# Side-chain replacements in an antibody Fv designed against an antibiotic biosynthesis monooxygenase

The starting design was an antibody Fv modelled across a helical face and neighbouring loop of an antibiotic biosynthesis monooxygenase from an Anaerolineales bacterium. All structures and effects were computed, and none was confirmed by experiment.

Target sequence: MYGTIAKVTAQPDKIEALRALAARLELAPGQIARYVYRMDANPQEYMLVAVFENRAAYQANATSPAQHKRFMELRSLLTADPEWHDGDIVDSQVQ

Starting Fv: VH: EVQLVESGGSVVQPGRALRLSCAASGITLSDYNMYWVRQAPGKGLEWLGVILNLASKTYYADSVKGRFTISRDNSKNTLYLQMNSLRIEDTAVYYCAKSLSKNNPHSREMAVWGQGTTVTVSS VL: QSVLTQPRSVSGSPGQSVTISCTGTSSDVIWPNFVSWYQQHPGKAPKFMIYDAIKRPSGVPDRFSGSKSGNTASLIISGLQAEDEADYYCSSVTDSGLVVFGGGTQLTVL

Predicted structure:
């Protein structure tokens, strides 16, 4: 499995819009899971976790026109570009 | 200092092919989205396409799709534009450009530009 | 026709302010938060002036600013100087991830 942990910071007046966007997003092709953390230390700060089957599925989505449109919608609610932390998922356990 | 230097512009006949190069220094070219833009004499800027930092994915403007190919050689830190089936309306100064952000396949700002290379297509 | 409309020309005197507009023909093509502005002097490559509609890159004087409202982005140049005489282009991003330029605006400093 492969994915990213992305730090994003919402514009102060866009927090409700960001949460509404997150609630409407569906999983992309090859995506296994998505987690959206609102950080305790700063309620404008979110960690977006995306889990994909493999690196190829992640890259195919990340370079697609559909994901580009989703990025533009997300970015319009943020103060700056996301901080991306891409990597292999070397261990996972779910019930 | 980031520098982009285009080369390979020349005078060619319609129907011929030409390859342009864009040598990068001061950066690792493969970390960025890289663009080609052209400007016909007396005209505005026309965006031609991009090669993304991720998976070397390419996208093209409709005006050149199927005739032009963007590629890169990471070992030479060089971007290429292969132009096939050249037409008189392809006459322009050709610029390469670099995205503002590295490692963001969605970046579309053209933060650093080369000085351009001139292609003239005439009989 | 360009999907981004700019006035063909604008003019101003030294020390004045000018505004150059960039208006989209459809919201499906124009994302106001992704408008960039470029300055081009004759015979030179374009220079990156504004991004994300309002942000200045390092090294761009603060007399250059951007704004957005609805389907229009604007470049505002205050304290106009002779060296500001140039062509100015806006760009935006389509839903499919392509870039489009406006037709360009010639600024004359009188």

Numbering is sequential along each chain. Binder residues are marked heavy or light, and unmarked residues belong to the target.

The heavy CDR-H2 loop rested on Q59 and T63, while CDR-H3 lay against Q67, H68 and F71 and hydrogen-bonded to D81. The light chain covered M72 and formed salt bridges from light D52 to R75 and from light D95 to K69. This design was the first baseline.

## 1. Light V29I

Light V29I was predicted to leave affinity about unchanged, and the baseline stood. Neither side chain at this CDR-L1 position made steady target contact. Light N33 lost its contacts with S76 and light F34 left F71, at no evident cost.

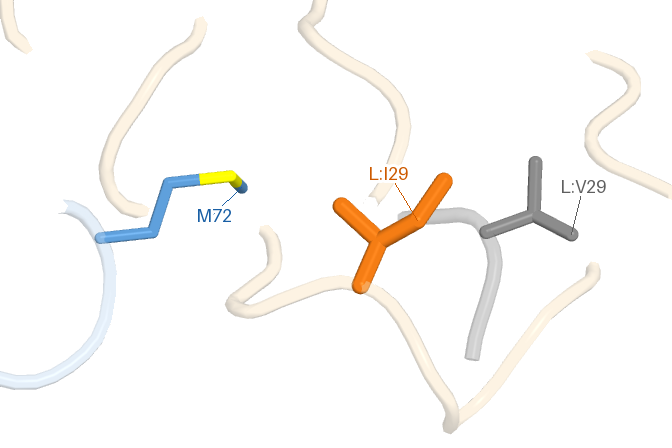
Light V29I near target M72, with the old side chain gray, the new one orange and target residues blue. Only one of the repeated predictions is pictured each time, with dashes for its possible hydrogen bonds; the description keeps to bonds found in a majority of the models.

## 2. Heavy L52F + heavy Y59F + light K55I + light D95E

This variant was predicted to bind far more weakly and was dropped. Heavy F52 still touched T63, but heavy F59 lacked the hydroxyl that had bonded to the T63 backbone. Light I55 lost the lysine's hydrogen bond to the T79 backbone, and light E95 touched K69 without a salt bridge. These polar losses plausibly added up, though none was isolated.

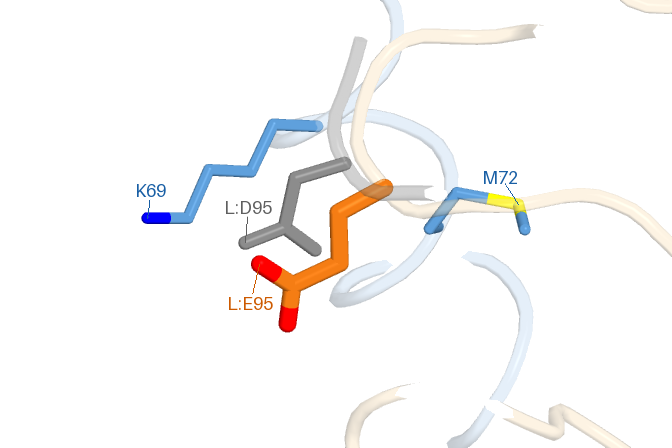
Light D95E with target K69 and M72.

## 3. Light D52Q + light G97Q

The pair was expected to reduce affinity and was not kept. In CDR-L2, light Q52 exchanged the R75 salt bridge for neutral hydrogen bonds to R75 and D81. In CDR-L3, light Q97 reached H68 and bonded to the T63 backbone. The lost charge pairing may have outweighed these gains.

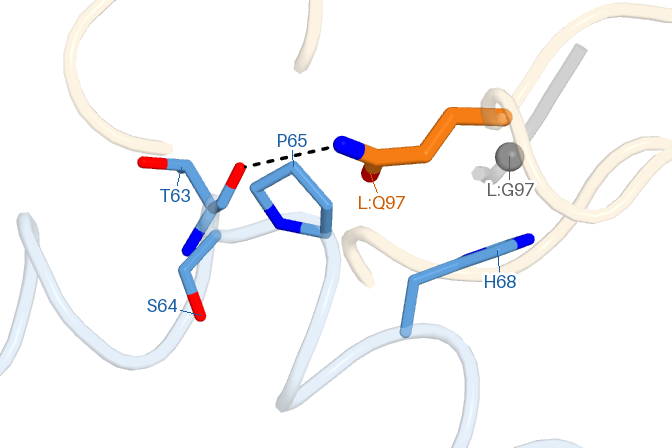
Light G97Q with target T63, S64, P65 and H68.

## 4. Heavy L52T

Weaker binding was predicted for heavy L52T, so leucine stayed. It had packed against T63, whereas the shorter, more polar threonine made no steady contact, suggesting that this CDR-H2 position needed nonpolar reach.

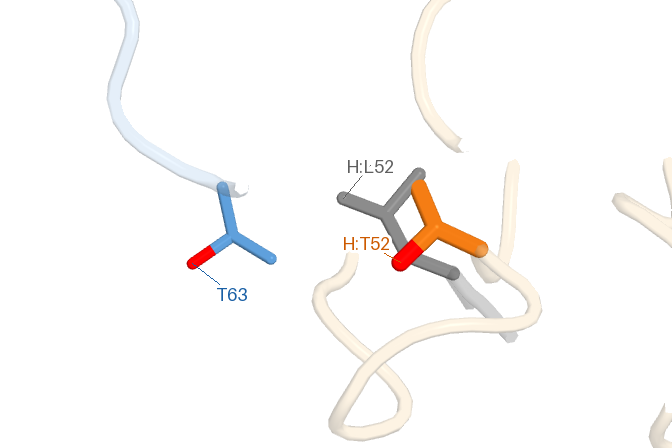
Heavy L52T with target T63.

## 5. Heavy L54I + light P32A + light A53G + light V93E

This variant was predicted to bind more tightly and became the baseline. Heavy I54 preserved the contacts with Q59 and T63, and light positions 32 and 53 stayed out of steady contact. Light E93 replaced valine's packing on H68 and M72 with a hydrogen bond to H68. A carboxylate suits a histidine partner, making this a plausible but unisolated source of the gain.

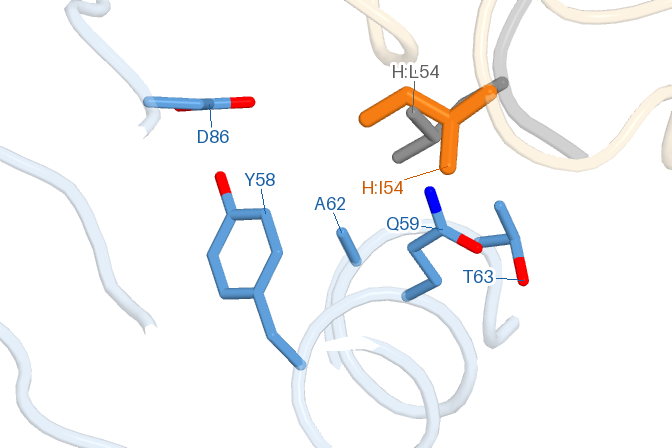
Heavy L54I with target Y58, Q59, A62, T63 and D86.

## 6. Light N33D

Light N33D was expected to enhance affinity and was carried forward. Both side chains only grazed S76, so local contacts did not explain the result. Farther away, heavy S101 packed against D81, while heavy N103 hydrogen-bonded to E83 and, backbone to backbone, to W84. The benefit may have come indirectly through CDR-H3.

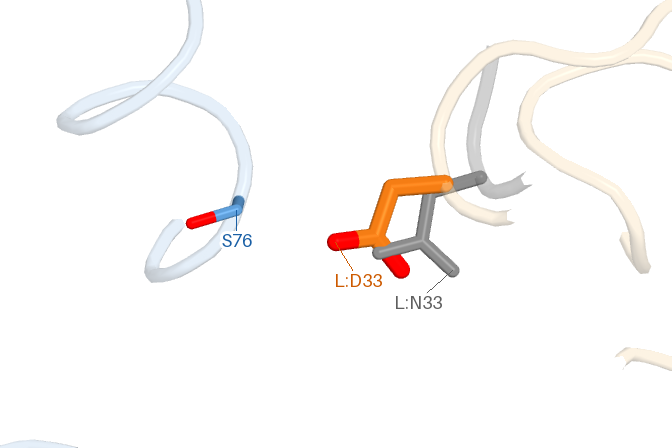
Light N33D with target S76.

## 7. Light F34M + light E93L

Predicted binding was far weaker with this pair, which was discarded. Light F34 had spanned M72, R75 and S76, but methionine reached only M72. Light L93 touched H68 but could not hydrogen-bond to it. Heavy N104 and heavy H106 also lost their bonds to D81 and H68, respectively, and a new salt bridge from heavy E109 to R75 apparently failed to compensate.

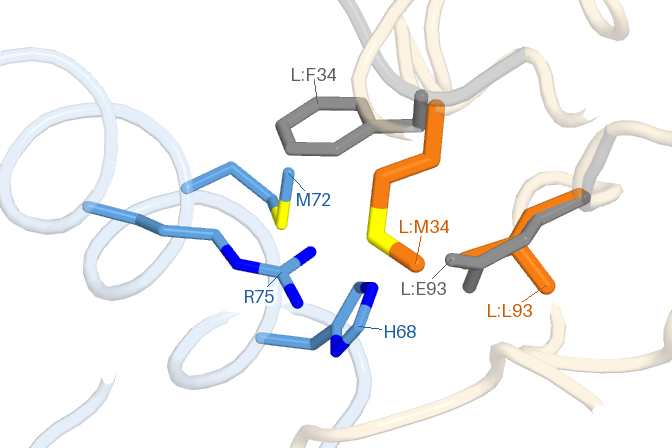
Light F34M + light E93L with target H68, M72 and R75, the old binder laid onto the new pose.

## 8. Light V29I

Repeated on the newer baseline, light V29I again made no appreciable difference to predicted affinity and was not adopted. Neither valine nor isoleucine engaged the target.

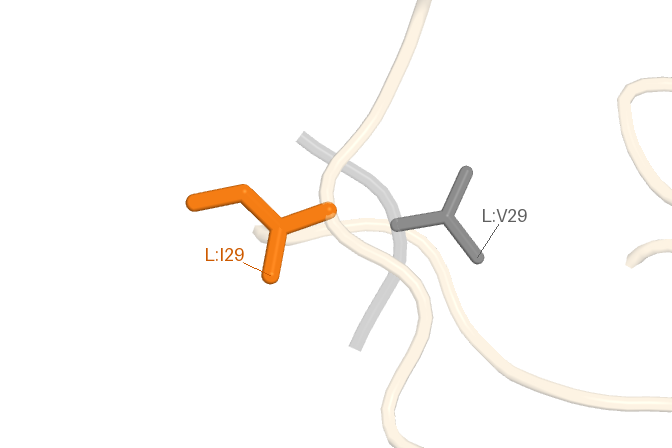
Light V29I, with no target residue close enough to be drawn.

## 9. Light E93W

Light E93W was predicted to bind more weakly, and glutamate was retained. Tryptophan packed against H68, F71 and M72 but gave up the H68 hydrogen bond, while heavy N103 lost its bonds to E83 and W84. A polar partner for H68 seemed more valuable here than extra nonpolar surface.

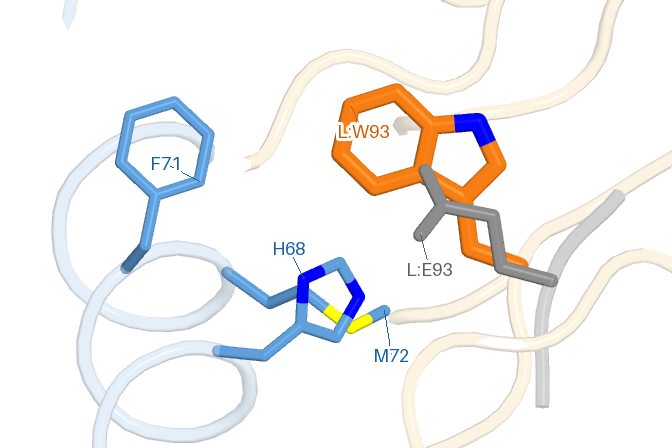
Light E93W with target H68, F71 and M72.

## 10. Light D33S + light F34R

These replacements were expected to reduce affinity and were set aside. Light S33 lost the faint contact with S76. Light R34 touched F71 and M72 and formed a salt bridge with D81, but put a positive charge beside R75. Hydrogen bonds from heavy S101 to D81 and heavy N103 to E83 disappeared. Repulsion and a loosened CDR-H3 may both have contributed.

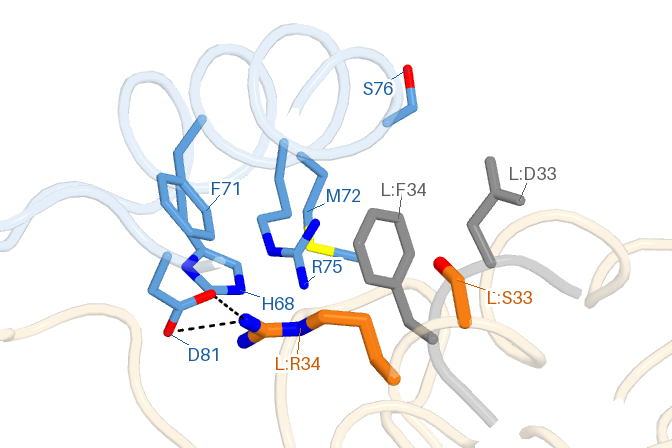
Light D33S + light F34R with target H68, F71, M72, R75, S76 and D81.

## 11. Heavy N103S + heavy H106I

Far weaker binding was predicted for this CDR-H3 pair, leaving the baseline unchanged. Heavy S103 merely brushed D81, without the asparagine's bonds to E83 and W84. Heavy H106 had nestled against Q67, H68 and F71 and hydrogen-bonded to H68, whereas isoleucine hardly reached the latter residues. The loop thus appeared to lose its hold at both positions.

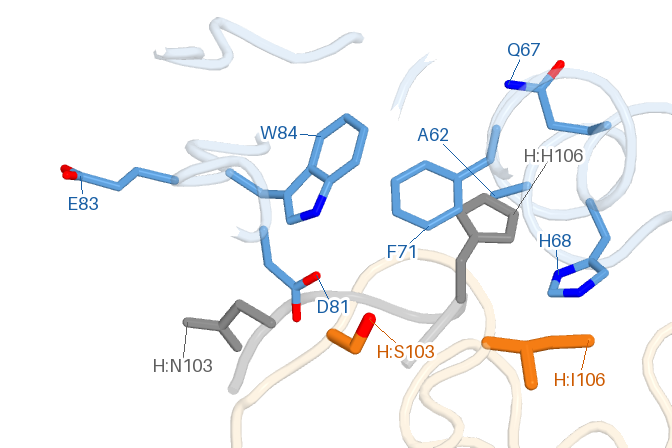
Heavy N103S + heavy H106I with target A62, Q67, H68, F71, D81, E83 and W84.

## 12. Light I30V + light G97F

This variant was predicted to bind more tightly and became the new baseline. Light V30 gave up the isoleucine's contact with M72. Light F97 covered T63, S64, P65 and H68, where glycine had only skimmed H68, and heavy R108 shifted to touch M72 and form a salt bridge with D81. The ring's broad packing probably helped, although the replacements were not separated.

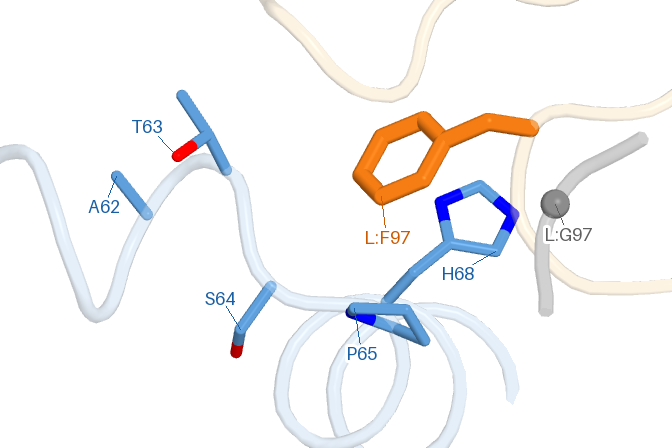
Light G97F with target A62, T63, S64, P65 and H68.

## 13. Heavy L52I + light S96F

The combination was expected to reduce affinity and was not retained. Heavy I52 still touched T63. In CDR-L3, light F96 kept the packing on P65 and H68 and added K69, but lost the serine's hydrogen bond to the P65 backbone. That bond may have mattered more than the added bulk.

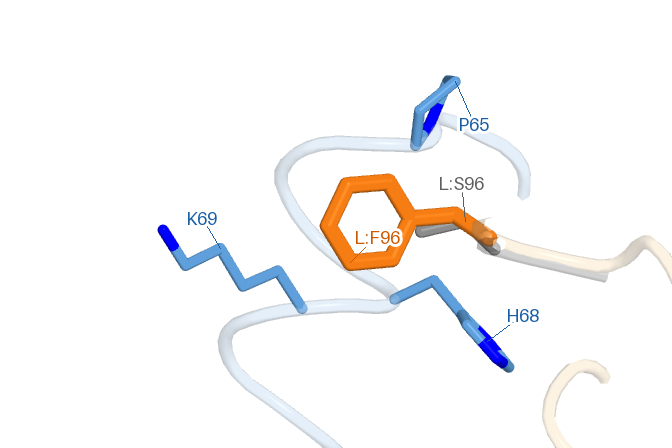
Light S96F with target P65, H68 and K69.

## 14. Light F97L

Light F97L was predicted to bind far more weakly, so phenylalanine remained. Leucine held P65 and H68 but no longer reached T63 or S64, and neighbouring light S96 lost its contacts with P65. This single replacement suggested that the patch needed the breadth of a flat ring, beyond hydrophobicity alone.

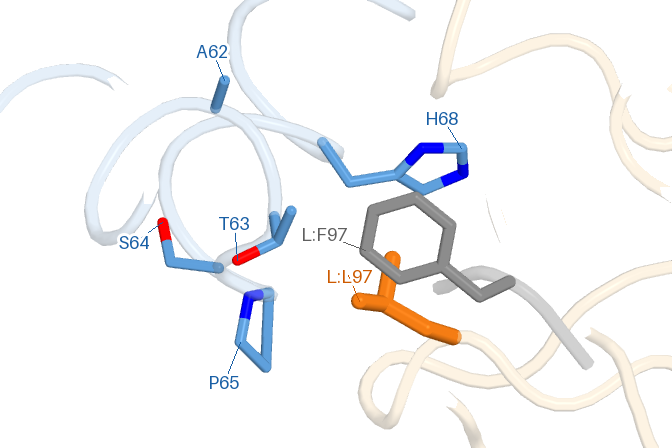
Light F97L with target A62, T63, S64, P65 and H68.

## 15. Heavy A55L

Heavy A55L was expected to reduce affinity and was dropped. Like alanine, leucine touched only Q59, while distant hydrogen bonds from heavy S101 to D81 and heavy N103 to E83 and W84 were lost. The extra bulk in CDR-H2 may have shifted the Fv.

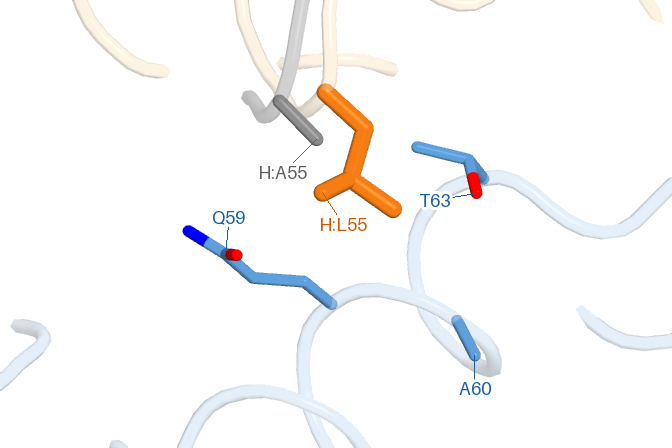
Heavy A55L with target Q59, A60 and T63.

## The resulting design

Variant 12 was the best overall, with a confidently modelled interface and far tighter predicted binding than the start. It carried heavy L54I and light I30V + P32A + N33D + A53G + V93E + G97F.

Final Fv: VH: EVQLVESGGSVVQPGRALRLSCAASGITLSDYNMYWVRQAPGKGLEWLGVILNIASKTYYADSVKGRFTISRDNSKNTLYLQMNSLRIEDTAVYYCAKSLSKNNPHSREMAVWGQGTTVTVSS VL: QSVLTQPRSVSGSPGQSVTISCTGTSSDVVWADFVSWYQQHPGKAPKFMIYDGIKRPSGVPDRFSGSKSGNTASLIISGLQAEDEADYYCSSETDSFLVVFGGGTQLTVL

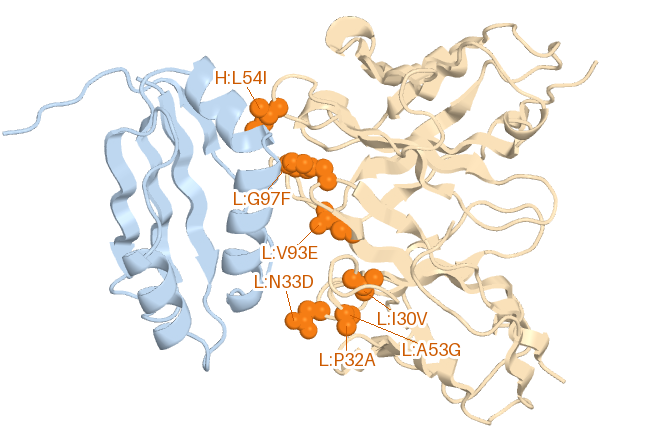
The final complex, with the target pale blue, the binder pale orange and side chains that differ from the start as orange spheres.

## What the target wants

The predictions favored broad aromatic cover of T63, S64, P65 and H68 by light F97, with hydrogen-bonding partners for H68 at light E93 and heavy H106. They also favored nonpolar reach toward T63 at heavy L52, a small residue at heavy A55, and aspartate at light position 33, which seemed to act indirectly.

Evidence from combined replacements was less direct. It supported an uncharged ring at light F34 over M72 and R75, an acid at light D52 facing R75, and heavy N103 bonding to E83 and W84. It also supported keeping the bonds from heavy Y59, light K55 and light S96 to the target backbone.

The predictions argued against trading hydrogen bonds or salt bridges for bulk, shrinking the ring at light position 97, and placing a positive charge at light position 34 beside R75.